# Designing a nanobody against a DUF433 protein

The target is a bacterial DUF433 domain-containing protein.

Target sequence: MGATTVKHIKHPYVSFSPKISRGAPVITGTRVRVTDVAIEYDRLGFSPDQIVEAHPHLTLEAVHDALSYYYENRVSLDQKIRKEKDFIKKLSSKSTSFLKKALG

Starting nanobody, numbered sequentially along the chain: EVQLVESGGGVVQPGGSLRLSCAASGFTLSFLILYWYRQAAGIERELIASILYDGGAYYVDSVKGRFTISRDNSENTMYLQMNSLRAEDTGLYYCATYDVDDDGYRLVWGQGTLVTVSS

A model of the two together, with the target as the first chain:
């Protein structure tokens, strides 16, 4: 039996697709990752209403379901958030450092 | 220094078009979610559009079909094409994204660019 794209015991609005974000959990029918919602809510301080305003194709029930999934899987998802943060930070530092070396 | 700079605002008649730019310096926009906000006089700043790191774009109903958000990662710049402008689109337009450092994530704002739609 091949793996299905989604197994929903508790989270009907969270799904996985190999073609989206290398299979990271996303809100069903969208390209919005659970970690995107977690960053906006937990790190940036957006309310669920503000997240829906930023992503008006989302519903409050989908946002809350994604947050529920996030807290159930917080250890692994926080690790992924941290790795992505470090990667983005490295890209910004390399770009700045490269320009400084080239100019001077 | 992390900085966002908006440009492209101006005075335009109803039905006109403007293209706003948001240029980033000191960090890369790649892999970040980018946002456009606007603020009319006496109203809180409202989010009007967002674009994911892979180009997926989303809009509030009041601008859907008239505005197009886009990104050019090679130019480290985001754009907002505004068509069919209306008087209610008048306001100060801000781009925003988040800065990422050892302590976490923080929203970074541009200074804003003024759009005036008047007959």
């Amino acid at each position: 039996m091949g793996a299905t794209t989604v197994k929903h015991i508790k989270h009907p609005y969270v799904s996985f697709s190999p073609k989206i974000s290398r299979g990271a959990p996303v809100i069903t029918g969208t390209r919005v990752r659970v970690t995107d919602v977690a960053i906006e809510y937990d790190r940036l301080g957006f309310s669920p209403d503000q997240i829906v305003e930023a992503h008006p194709h989302l519903t409050l029930e989908a946002v809350h379901d994604a947050l529920s999934y996030y807290y159930e899987n917080r250890v692994s998802l926080d690790q992924k958030i941290r790795k992505e943060k470090d990667f983005i930070k490295k890209l910004s530092s390399k770009s700045t450092s490269f320009l400084k070396k080239a100019l001077g | 220094e992390v900085q966002l700079v908006e440009s492209g605002g101006g005075v335009v008649q109803p039905g006109g078009s403007l293209r706003l730019s948001c240029a980033a310096s000191g960090f890369t926009l790649s892999f970040l979610i980018l946002y456009w906000y606007r603020q009319a006089a006496g109203i809180e700043r409202e989010l009007i559009a967002s674009i994911l790191y892979d180009g997926g774009a989303y809009y509030v109903d009041s601008v859907k079909g008239r505005f197009t958000i886009s990104r050019d990662n090679s130019e480290n710049t985001m754009y907002l094409q505004m068509n069919s402008l209306r008087a209610e689109d008048t306001g100060l337009y801000y781009c925003a994204t988040y800065d990422v450092d050892d302590d976490g994530y923080r929203l970074v704002w541009g200074q804003g660019t003024l759009v005036t739609v008047s007959s």

Every structure and every effect on binding described here comes from computation, not experiment.

## Round 1

Is Tyr105→Leu predicted to be beneficial, detrimental, or neutral?

Detrimental. In the binder's CDR3, Tyr105 lies against target Ile39, Arg43, Ile81 and Lys85 and hydrogen-bonds to the Ile81 backbone. Leucine is shorter and has no hydroxyl, so it probably cannot span this site, though the variant cannot be placed reliably enough to tell. The starting design stays.

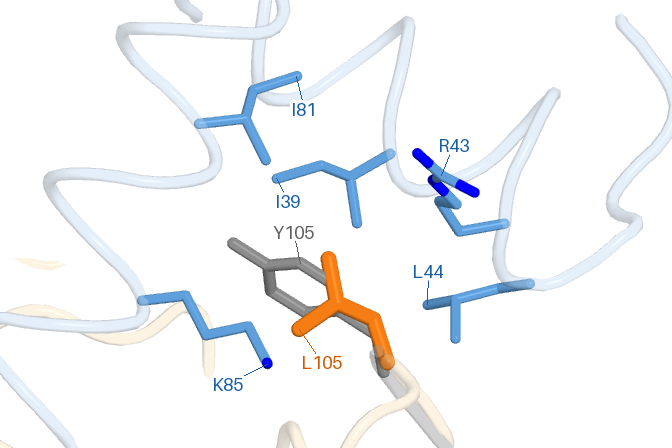
Tyr105→Leu near target Ile39, Arg43, Ile81 and Lys85, with the old side chain gray, the new one orange and target residues blue. These views use one predicted model apiece and draw its polar contacts as dashes; the text counts only contacts that most of the models share.

## Round 2

Is there any predicted binding penalty from Gly56→Asp + Leu107→Met?

None; it's a bonus. In CDR2, Asp56 brushes the oppositely charged target Arg31, where glycine has no lasting contact. In CDR3, flexible Met107 keeps leucine's contacts with target Leu44 and Phe46, and may fit them better. Binder Tyr35 also gains contact with target Ala54. Either substitution could be responsible, and both are carried forward.

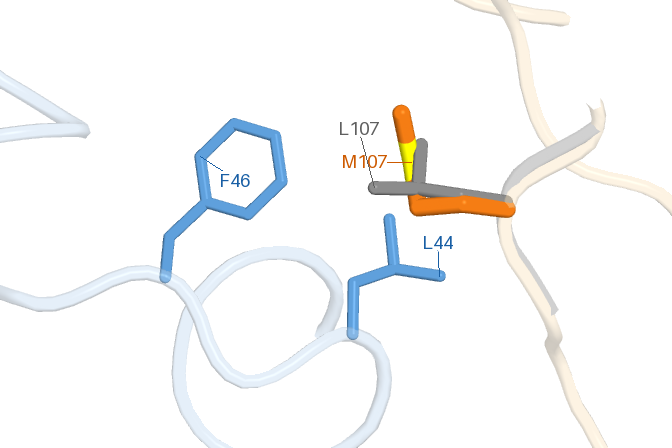
Leu107→Met beside target Leu44 and Phe46.

## Round 3

Is Ser30→Glu + Asp56→Tyr expected to enhance or reduce affinity?

It is expected to enhance it. Tyr56 rests on target Arg31, which aspartate only grazes, and binder Tyr58 picks up target Val32. Position 30 in CDR1 has no steady contact before or after. Aromatic rings pair well with arginine, making Tyr56 the likelier cause, though it is not tested alone. Both substitutions join the best design so far.

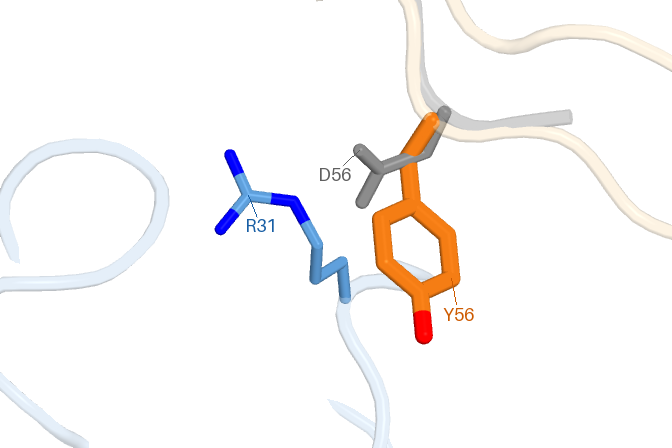
Asp56→Tyr beside target Arg31.

## Round 4

Which prediction fits Phe31→Met + Ile33→Pro: beneficial, detrimental, or neutral?

Detrimental. In CDR1, Phe31 covers a hydrophobic helical patch of target Phe87, Ile88 and Leu91, while methionine misses Leu91. Pro33 loses isoleucine's contact with target Asp36, and binder Tyr53 loses its hydrogen bonds to target Arg33 and Asp36. Thinner packing or a loop distorted by proline could explain the result. Neither is kept.

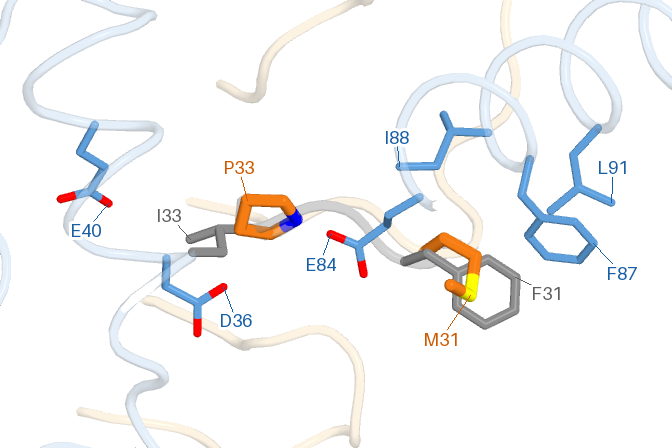
Phe31→Met + Ile33→Pro with target Asp36, Phe87, Ile88 and Leu91.

## Round 5

Does Met107→Ile carry any modelled binding penalty?

Yes, a penalty. Methionine reaches target Leu44 and Phe46, but isoleucine reaches only Phe46, and binder Tyr35 loses target Ala54. Since leucine also reaches both, isoleucine's branching next to the backbone seems a poor fit, despite its hydrophobicity. Met107 stays.

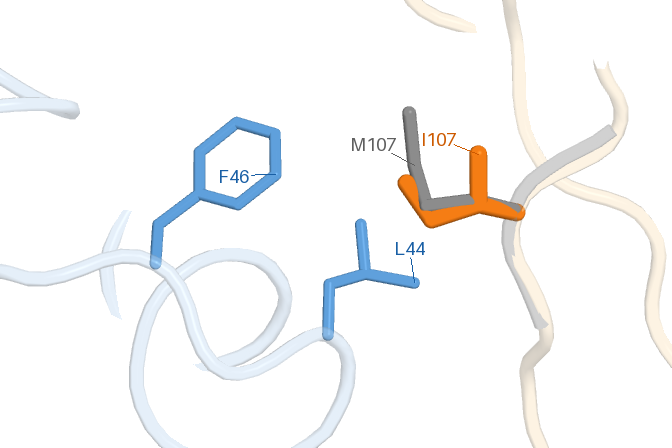
Met107→Ile beside target Leu44 and Phe46.

## Round 6

Is Asp54→Tyr expected to be affinity-enhancing or affinity-reducing?

Expected to be reducing. Asp54 in CDR2 forms a salt bridge with target Arg31. Tyrosine gives that up for a glancing contact with target Ser21, and binder Leu52 also leaves the arginine. Negative charge appears more useful here than a ring, and Asp54 is retained.

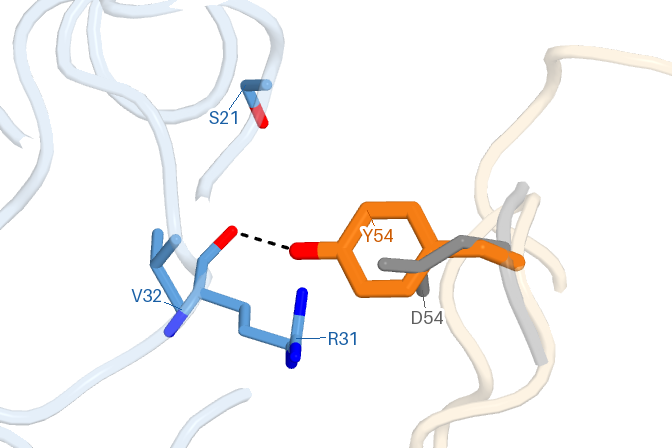
Asp54→Tyr with target Ser21, Arg31 and Val32.

## Round 7

Is the computed effect of Phe27→His + Asp102→Tyr beneficial, detrimental, or neutral?

Detrimental. His27 in CDR1 packs against and hydrogen-bonds to target Ser92, which phenylalanine only skims. In CDR3, however, Tyr102 trades aspartate's salt bridge with target Lys89 for faint contact with Lys85. The lost charge pair may outweigh the new bond. Both substitutions are dropped.

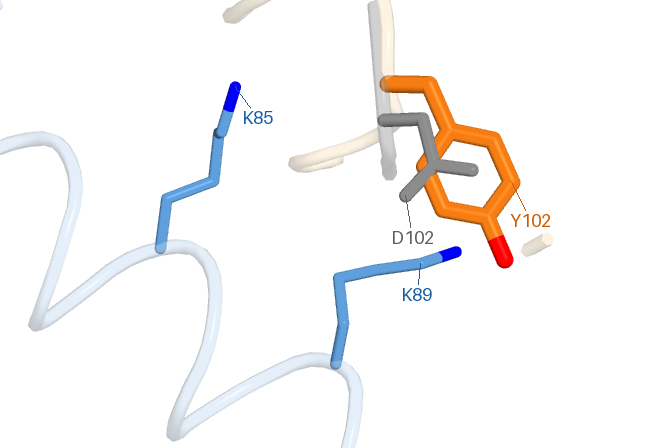
Asp102→Tyr near target Lys85 and Lys89.

## Round 8

Is any binding penalty predicted for Val100→Lys + Tyr105→Phe?

Yes, a large one. Val100 in CDR3 sits against target Lys85, Ile88 and Lys89. Lysine keeps only Ile88 and adds a salt bridge to target Glu84, but brings positive charge near two target lysines. Phe105 holds target Ile39, Arg43 and Leu44 while losing Ile81 and Lys85. Repulsion and the missing hydroxyl may both matter, and neither substitution is kept.

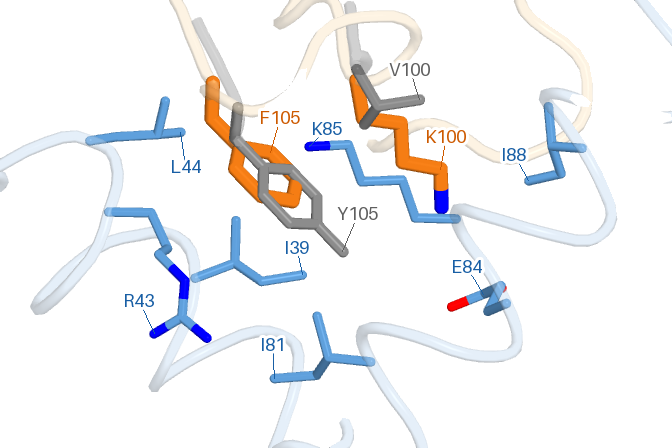
Val100→Lys + Tyr105→Phe among target Ile39, Arg43, Ile81, Glu84, Lys85 and Ile88.

## Round 9

Should Tyr58→Ser be expected to enhance or reduce affinity?

Enhancement is expected. Tyr58 in CDR2 lies on target Val32, His55, Pro56 and His57, whereas serine only brushes Ala54, Pro56 and His57. The contacts do not explain the gain, although the bulky ring may fit awkwardly against this target loop. Ser58 enters the best design so far.

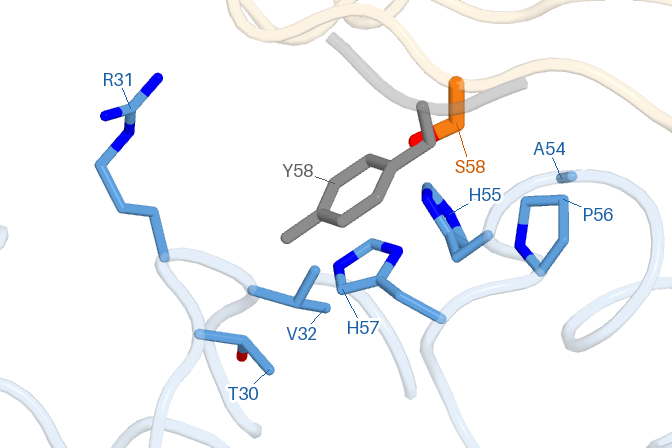
Tyr58→Ser with target Val32, Ala54, His55, Pro56 and His57.

## Round 10

Which prediction suits Leu32→Asn + Asp99→Phe: beneficial, detrimental, or neutral?

Strongly detrimental. Leu32 in CDR1 makes hydrophobic contact with target Ile88, which polar asparagine scarcely reaches. Position 99 has no steady target contact in either form, yet binder Asp101 loses its backbone hydrogen bond to target Lys85, so CDR3 may shift. The two effects cannot be separated, and the pair is discarded.

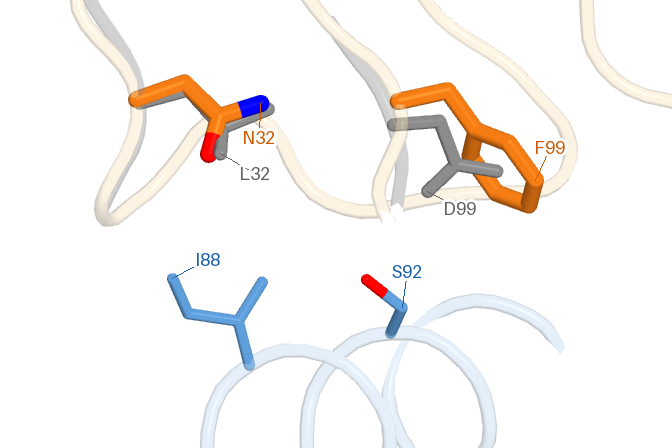
Leu32→Asn + Asp99→Phe with target Ile88 and Ser92.

## Round 11

Is there any computed binding penalty from Leu52→Ile + Asp54→Asn?

Yes, a heavy one. Leu52's packing and Asp54's salt bridge, both with target Arg31, dwindle to light touches, with Ile52 also grazing target His55. Binder Ile33 moves from target Asp36 to Glu40. Although both substitutions preserve size, altered branching and lost charge probably loosen CDR2's hold on the arginine. Neither goes forward.

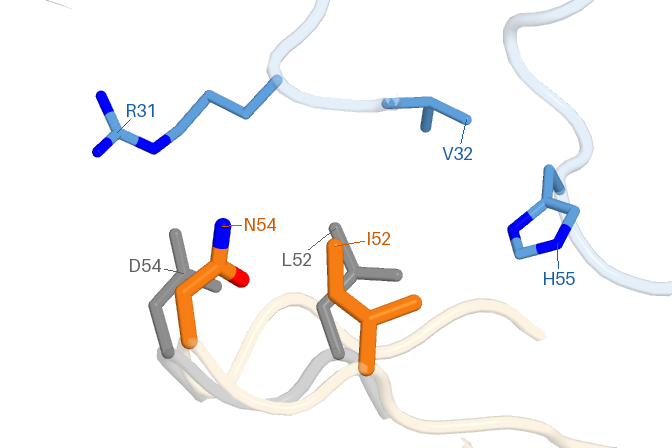
Leu52→Ile + Asp54→Asn near target Arg31, Val32 and His55.

## Round 12

Is Phe27→Tyr + Phe31→Pro expected to raise or lower affinity?

It is expected to lower it sharply. Tyr27 settles on target Ile88 and Ser92, where phenylalanine only skims Ser92 and Ser95. Pro31 keeps target Ile88 and Leu91 but loses Phe87. Removing an aromatic contact and constraining the CDR1 backbone are plausible causes, though Tyr27 may contribute. Both phenylalanines remain.

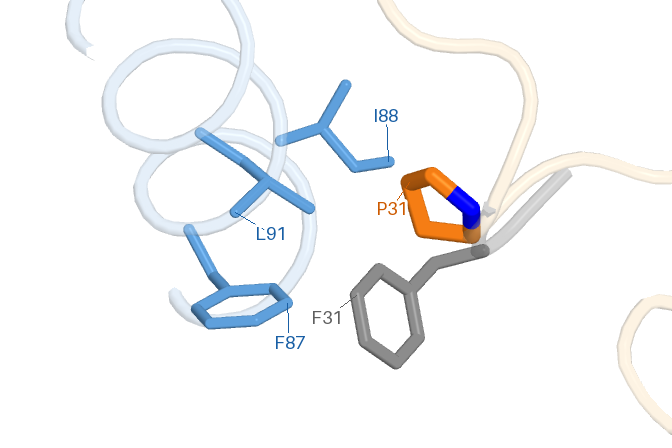
Phe31→Pro against target Phe87, Ile88 and Leu91.

## Round 13

Is Ile33→Ser + Tyr105→Trp modelled as beneficial, detrimental, or neutral?

Detrimental, by a wide margin. Small Ser33 loses isoleucine's contacts with target Asp36 and His55. Trp105 adds target Glu84 and Ile88 but gives up Leu44, while binder Phe31, Tyr35 and Leu52 lose target Ile88, Ala54 and Arg31, respectively. A gap at one position or crowding at the other could unsettle the interface. The pair is dropped.

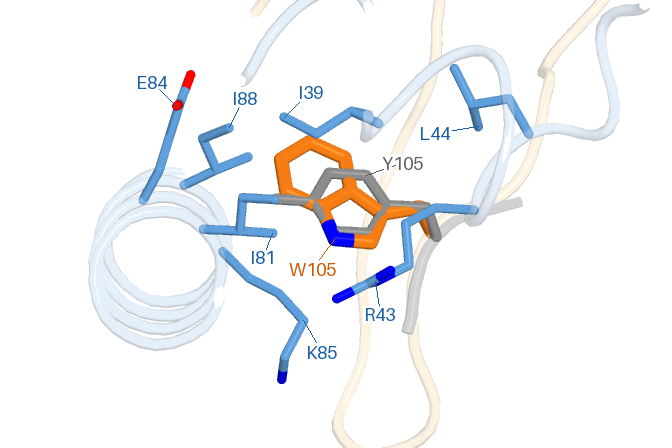
Tyr105→Trp among target Ile39, Arg43, Leu44, Glu84 and Ile88.

## Round 14

Does Ser50→Gln + Leu52→Trp bring any predicted binding penalty?

Yes, a large penalty. In CDR2, Ser50 hydrogen-bonds to the backbone of target Ala54, and Leu52 leans on target Arg31. Both replacements are bigger and may not fit, but the modelled complex is too uncertain to show new contacts. The best design so far is unchanged.

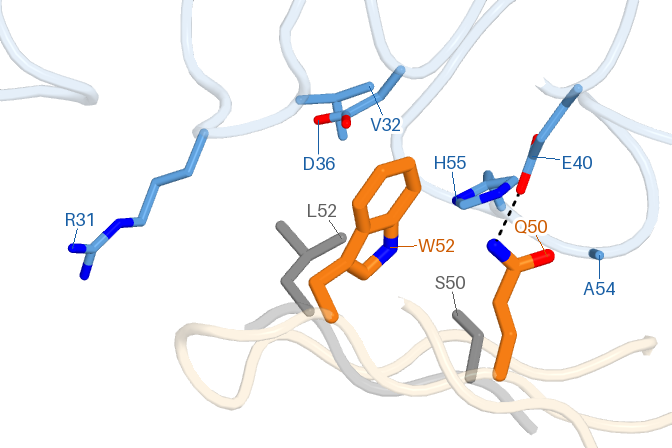
Ser50→Gln + Leu52→Trp with target Arg31, Ala54 and His55.

## Round 15

Is Thr28→Glu + Tyr105→Leu expected to be affinity-enhancing or affinity-reducing?

Expected to be reducing. Glu28 in CDR1 keeps threonine's backbone hydrogen bond to target Ser92 and adds a bond to Ser95, but leaves Leu91. Leu105 retains target Ile39 and Arg43 while losing Leu44, Ile81 and Lys85. Leucine also fares worse alone in round 1, so its short reach is a likely cause. Neither is adopted.

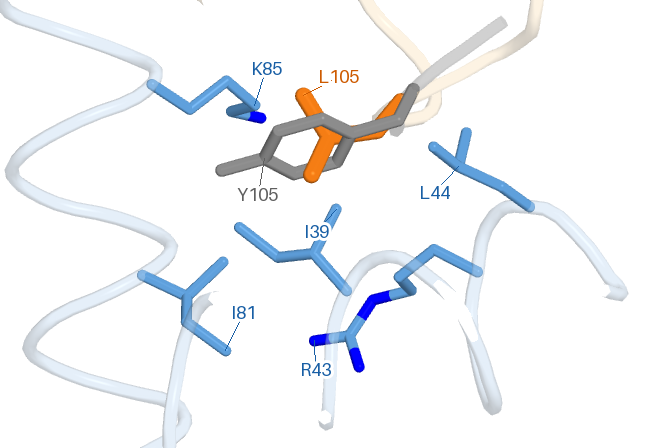
Tyr105→Leu with target Ile39, Arg43, Leu44, Ile81 and Lys85.

## Round 16

Which prediction describes Tyr98→Leu + Tyr105→Glu: beneficial, detrimental, or neutral?

Detrimental. In CDR3, position 98 switches from target Leu44 to Ile39. Glu105 forms a salt bridge with target Arg43 but sheds tyrosine's other contacts, and several contacts elsewhere rearrange. The new charge pair apparently cannot replace the packing of the two rings. Both tyrosines stay.

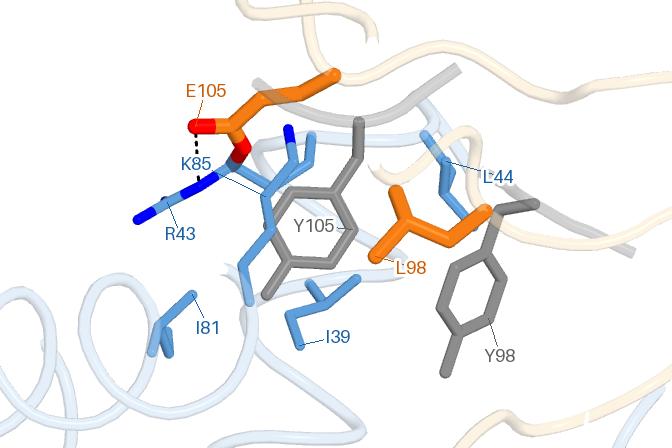
Tyr98→Leu + Tyr105→Glu near target Ile39, Arg43, Leu44, Ile81 and Lys85.

## What this target wants

The best design overall comes from round 9. It carries Ser30→Glu + Gly56→Tyr + Tyr58→Ser + Leu107→Met, has a confidently modelled interface, and is predicted to bind far better than the start.

Final sequence: EVQLVESGGGVVQPGGSLRLSCAASGFTLEFLILYWYRQAAGIERELIASILYDGYASYVDSVKGRFTISRDNSENTMYLQMNSLRAEDTGLYYCATYDVDDDGYRMVWGQGTLVTVSS

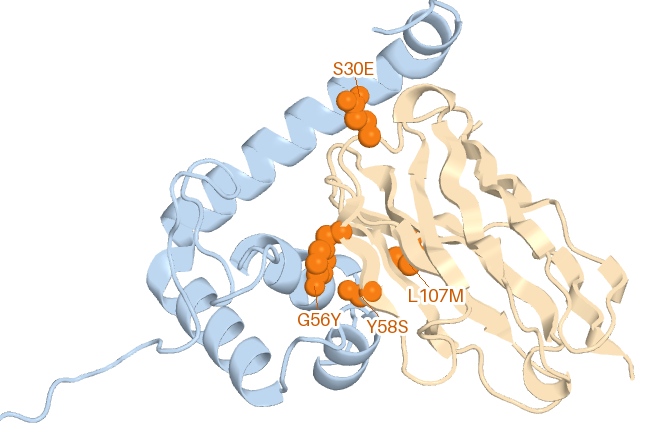
The whole final complex, with the target pale blue, the binder pale orange and side chains that differ from the start as orange spheres.

Along the target's helices, the predictions favor broad hydrophobic and aromatic packing from binder Phe31, Leu32, Ile33, Tyr98, Val100 and Tyr105, with Met107 spanning target Leu44 and Phe46, and Asp102 pairing with target Lys89. Of these binder positions, only 105 and 107 are tested alone.

At the target's loops, they favor surrounding Arg31 with the binder's aliphatic Leu52, acidic Asp54 and aromatic Tyr56, alongside small serines at binder positions 50 and 58.

They disfavor proline at binder positions 31 and 33, isoleucine at 107, replacing Tyr105, and removing either salt bridge. A new contact seldom appears to repay the loss of an established one.